# Fitting a helical minibinder to a YwqK family antitoxin

The surface this binder covers is a stretch of strands and loops on a YwqK family antitoxin from Acetobacterium, where aromatic and aliphatic side chains lie among charged ones. All structures and changes in binding described here are predicted, not measured.

Target sequence: MKIKDKKVLVRERCSYGDYVEGFRLKDGWIKGKKYEDKKVIAEGDFFNGLLSEQGKYYHKNGEVRVKGNLKGYMEFDGFGKEHYENGNVKYEGEYRCSVWNGDGKYYDEAGNLLYDGLFENGTPAQK

Starting binder sequence: LEEQARRLDAALDVLRAQLSELYERLEEDPYDREAARRLEAVFNIEFDVADALYDVNMRIYFQ

The 63-residue binder has two helices joined by a loop, and the second supplies most of the contacts. Each variant is compared with the parent sequence, meaning the best design so far.

## The first helix and the middle of the second

Under R16K and Y23R, predicted binding is better. Binder Arg16 only grazes target Val99, whereas Lys16 hydrogen-bonds to the backbone of target Cys97. Arg23 gives up the tyrosine's packing against target Tyr73 but keeps its backbone hydrogen bond, adds another to Met74 and rests against Glu75. Flexible donors seem to suit these loop backbones, though either substitution could be responsible. Both enter the parent sequence.

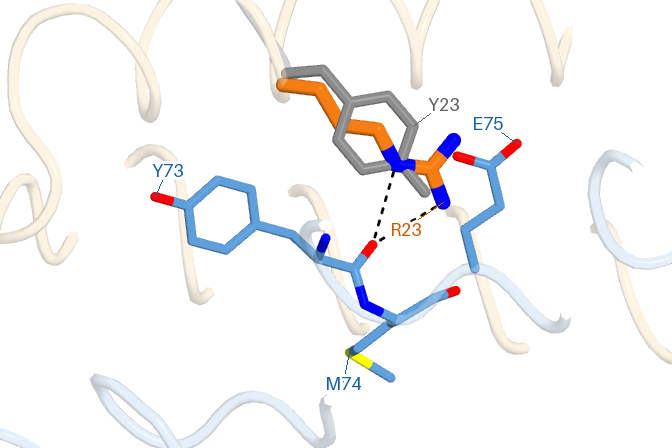
Y23R beside target Tyr73, Met74 and Glu75, with the old side chain gray, the new one orange and target residues blue. Each close-up shows one of several predicted models, with close polar atoms joined by dashes; a bond that most other predictions lack is treated as absent in the text.

The E40S, N44K form is predicted to grip the target about as tightly, and is not kept. Binder Ser40 trades packing and a salt bridge for a hydrogen bond to target Lys34, while Lys44 pairs with target Glu36. Loss and gain may cancel.

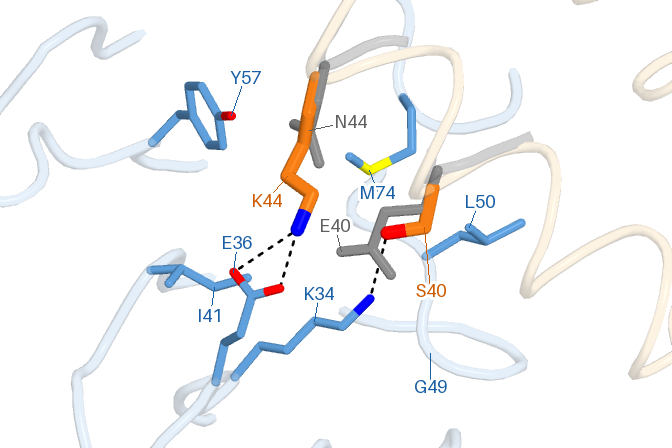
E40S and N44K near target Lys34, Glu36 and Met74.

S20A with F47M makes little difference to computed binding, so the parent stands. Neither residue at binder position 20 holds a lasting contact. Met47 stays against target Arg65 and reaches Tyr57, perhaps compensating for leaving Val66, Phe76 and Glu82.

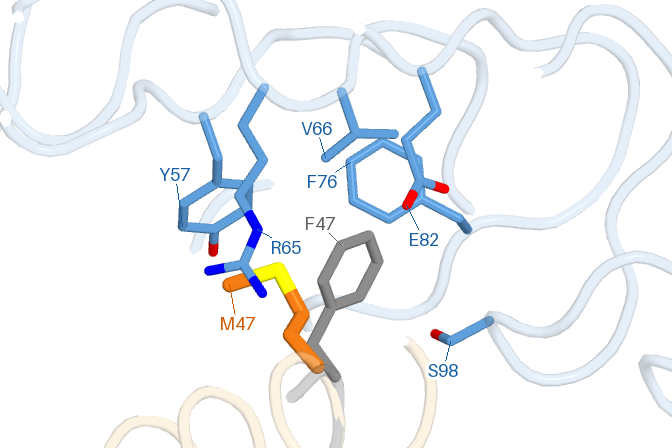
F47M among target Tyr57, Arg65, Val66 and Phe76.

Under E40W and A50R, modelled binding is better. Binder Trp40 sacrifices the salt bridge to target Lys34 but still lies against that residue and Met74, and spreads across Ile41, Ala42, Leu50 and Tyr57. This largely nonpolar patch plausibly suits a broad ring. Where Ala50 has no lasting contact, Arg50 forms a salt bridge with target Glu82 and hydrogen-bonds to the Ser98 backbone. The substitutions are carried forward together, their separate contributions unknown.

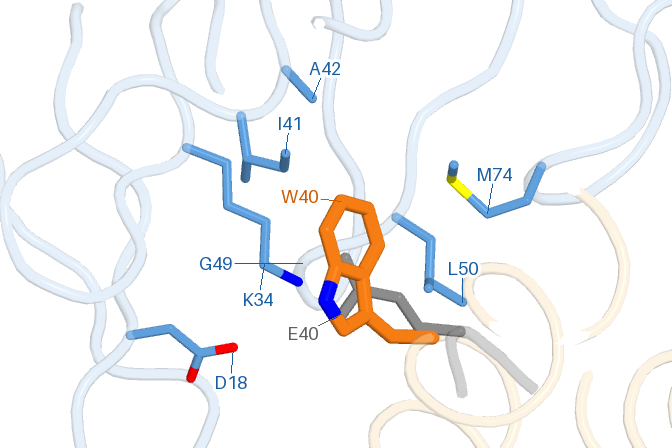
E40W against target Lys34, Ile41, Ala42, Leu50 and Met74.

The N44K, Y54M form is predicted to grip more tightly and becomes the parent sequence. Binder position 44 exchanges a hydrogen bond to target Tyr57 for a salt bridge with Glu36, which also accepts a hydrogen bond from binder Trp40. Met54 loses the tyrosine's bond to the target Trp100 backbone but fits against Val99 as well as Trp100 and Gly122. Since N44K brings no net gain alongside E40S, the benefit may depend on its neighbours or come from Met54.

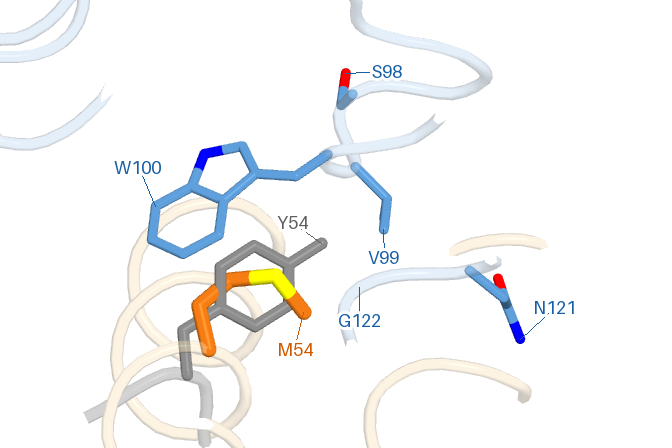
Y54M beside target Val99, Trp100 and Gly122.

K16R with W40D makes computed binding far worse, and the pair is dropped. Binder Arg16 keeps the bond to target Cys97, so suspicion falls on Asp40. It pairs with target Lys34, but abandons the tryptophan's nonpolar patch and brings negative charge close to target Asp18.

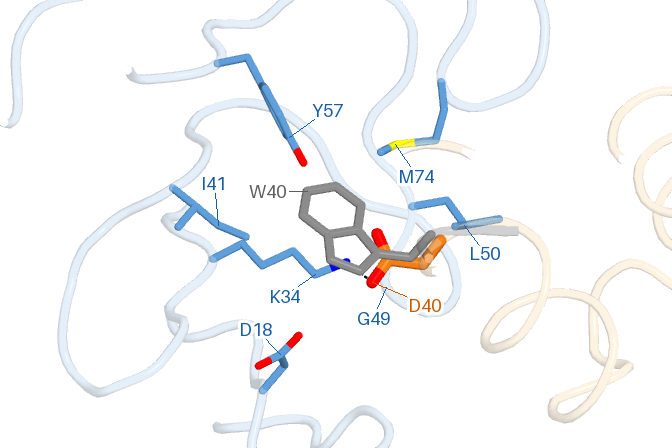
W40D near target Asp18, Lys34, Leu50 and Met74.

## Polar contacts along the loop and second helix

Under R33K and Y61F, predicted binding is essentially unaffected, and the parent stays. Binder Lys33 loses a hydrogen bond to the target Arg13 backbone. Phe61 lets go of target Gln126 and Lys127 but remains against Tyr115 and Pro124, suggesting that the lost contacts contribute little.

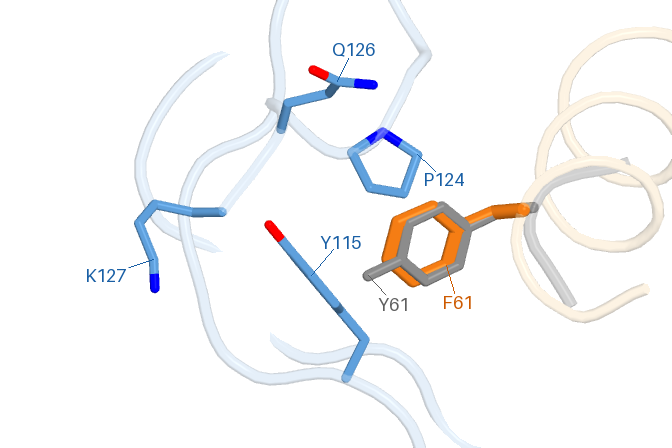
Y61F with target Tyr115, Pro124, Gln126 and Lys127.

The D32G, D48G form is expected to hold about as tightly, and is not adopted. Binder position 32 bonds to target Asn48 through its backbone, which glycine preserves. Gly48 forfeits a salt bridge to target Arg65, perhaps cheaply because binder Asp51 also pairs with that arginine.

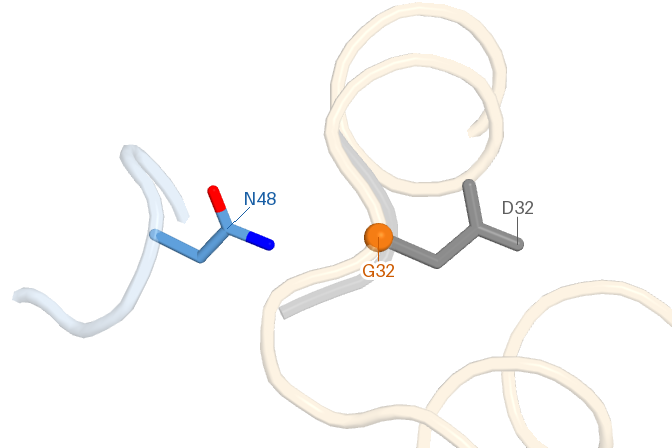
D32G beside target Asn48.

R33S with D51E leaves modelled binding much the same, and the parent is retained. Binder Ser33 loses the bond to target Arg13, and Asp32 loses its bond to target Asn48. Glu51 reproduces the aspartate's compromise, attracted to target Arg65 but close to negatively charged Glu82.

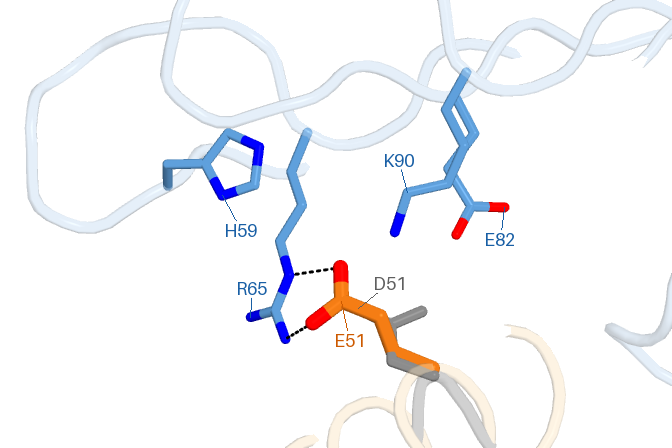
D51E among target Arg65, Glu82 and Lys90.

## The nonpolar face and its borders

Under W40D and M54N, predicted binding is worse, so neither is kept. Binder Asp40 again replaces broad packing with a charge near target Lys34 and Asp18. Asn54 touches target Trp100 but leaves Val99 and Gly122, and binder Arg50 loses its salt bridge. Both small polar residues probably cover their patches poorly.

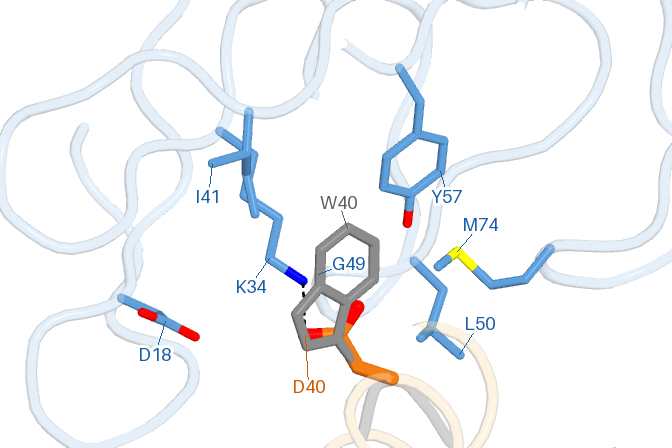
W40D with target Asp18, Lys34, Ile41 and Tyr57.

The R23P, F62Y form is computed to grip far less tightly and is discarded. Binder Pro23 loses the arginine's contacts with target Tyr73, Met74 and Glu75, and Lys16 releases target Cys97. Proline lacks a backbone hydrogen-bond donor and may distort the first helix. Tyr62 looks less culpable: it leaves target Tyr106 but stays against Leu114 and bonds to its backbone.

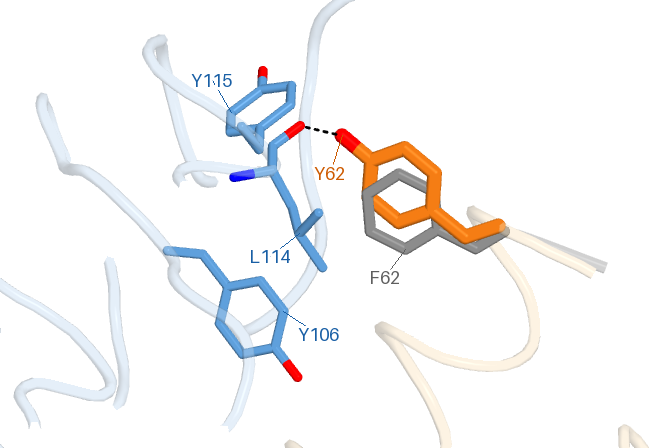
F62Y near target Tyr106, Leu114 and Tyr115.

K16Y with M54L makes no clear difference to predicted binding, leaving the parent in place. Binder Tyr16 replaces the backbone bond to target Cys97 with a hydrogen bond to Glu75 and leans on both. Leu54 misses target Val99 but preserves nonpolar contact with Trp100 and Gly122.

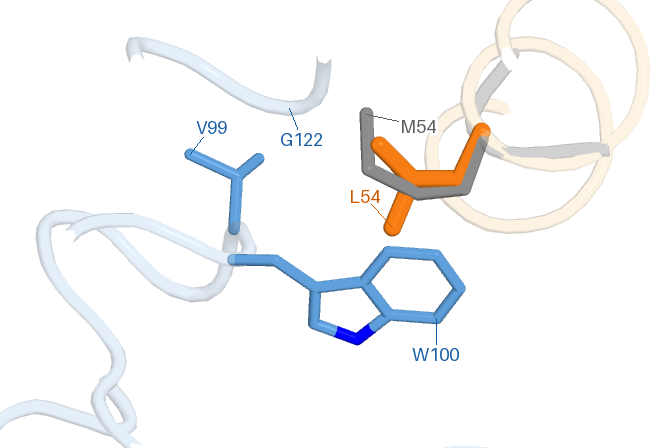
M54L against target Val99, Trp100 and Gly122.

Under P30G and F43Y, modelled binding is far worse, and both are rejected. Binder Gly30 loses the proline's contacts with target Phe47 and Asn48, and neighbouring loop contacts are disrupted, possibly because glycine is so flexible. Tyr43 keeps target Tyr57 and Met74 but loses Phe76, where its added hydroxyl may fit badly. Either change could explain the drop.

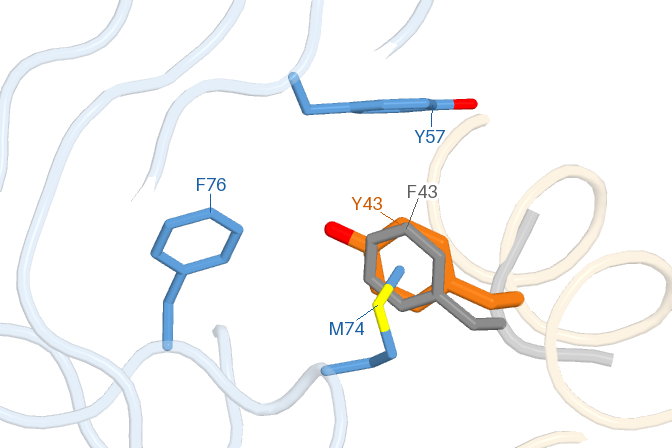
F43Y among target Tyr57, Met74 and Phe76.

The R37N, N57H form is predicted to grip about as tightly, and is not carried forward. Both new residues preserve hydrogen bonds to the target backbone, Asn37 with target Cys14 and His57 with target Gly122. The histidine's extra packing against Gly122 and Thr123 brings no evident net benefit.

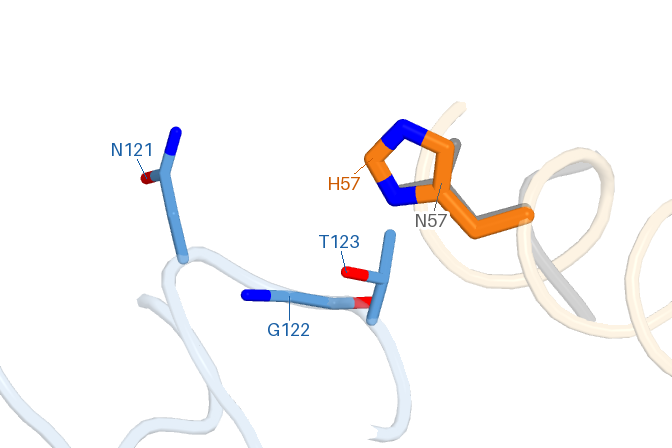
N57H beside target Asn121, Gly122 and Thr123.

F43N with F47M makes computed binding worse, so the parent stands. Binder Asn43 retains only target Met74, while Met47 leaves target Val66, and neither reaches Phe76. Because F47M is tolerated in an earlier parent, losing the ring at position 43 is the likelier cause.

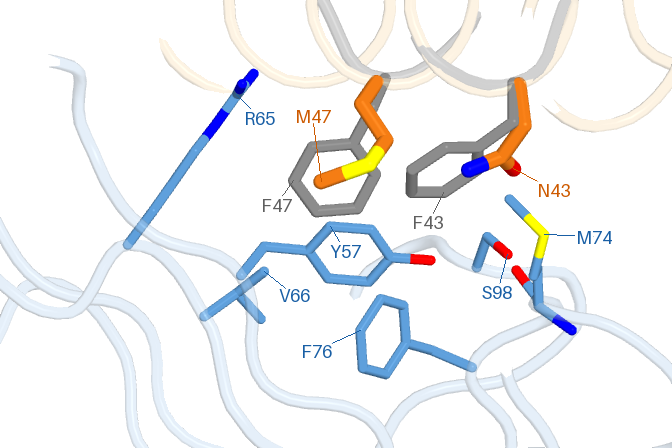
F43N and F47M near target Tyr57, Arg65, Met74 and Phe76.

Under D55G and Y61F, predicted binding is about the same, and the parent is unchanged. Binder Gly55 loses the salt bridge to target Lys90, but binder Asp51 takes it over, which may compensate. Phe61 again keeps its ring against target Tyr115 and Pro124.

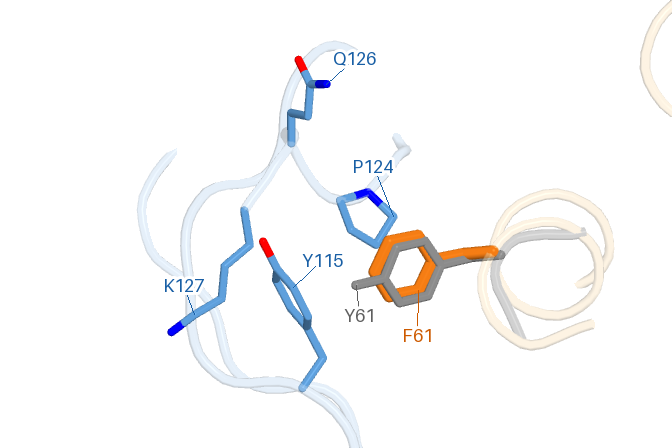
Y61F beside target Tyr115, Pro124 and Gln126.

The F43M, M58I form is expected to grip far less tightly and is set aside. Binder Met43 loses target Tyr57 and Phe76, while the shorter, branched Ile58 loses target Trp100 and Phe119. Some first-helix contacts also disappear. Both replacements are hydrophobic, so shape and reach appear to matter too.

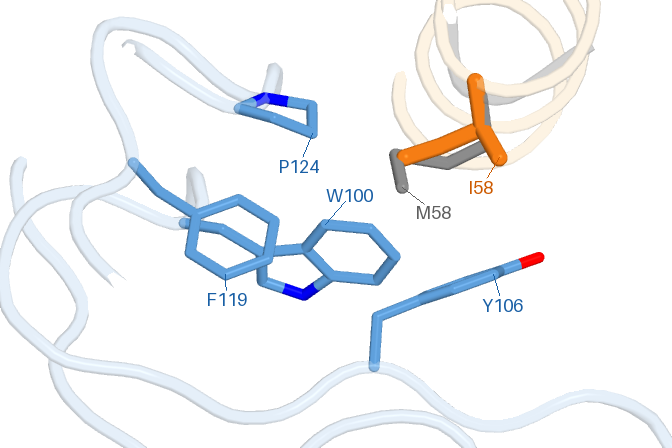
M58I among target Trp100, Tyr106, Phe119 and Pro124.

## The whole interface

The best design carries R16K, Y23R, E40W, N44K, A50R and Y54M. Its predicted binding is far better than that of the starting binder, and its interface is modelled with confidence.

Final binder sequence: LEEQARRLDAALDVLKAQLSELRERLEEDPYDREAARRLWAVFKIEFDVRDALMDVNMRIYFQ

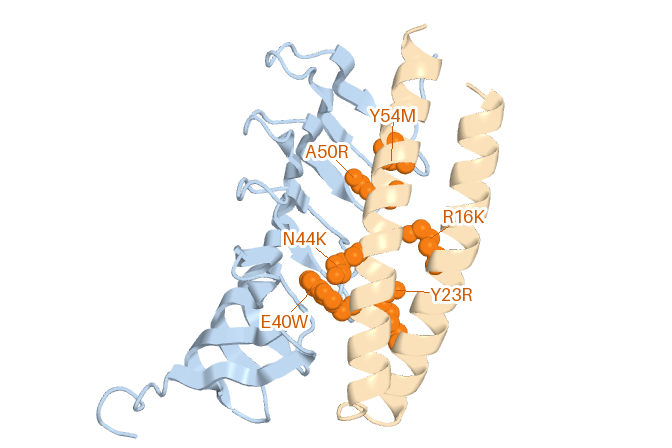
The final complex, with the target pale blue, the binder pale orange and side chains that differ from the start as orange spheres.

The predictions favor a second helix with large, well-fitted nonpolar side chains, although paired substitutions make each assignment an inference. Binder Trp40 covers the patch around target Ile41 and Leu50, and Phe43 spans target Tyr57, Met74 and Phe76. Methionine or leucine at binder position 54 and methionine at 58 meet the region around target Trp100.

Around this core, the predictions favor long, positively charged binder residues: Arg23 for the target backbone at Tyr73 and Met74, Lys44 for target Glu36, and Arg50 for target Glu82. Binder positions 16, 20, 32, 33, 37, 47, 48, 51, 55, 57 and 61 appear more permissive.

The changes to avoid, as modelled, are aspartate at binder position 40, proline at 23 and tyrosine, asparagine or methionine at 43. Glycine at 30, asparagine at 54 and isoleucine at 58 also warrant caution, since each sheds packing and appears only in a variant predicted to bind less well.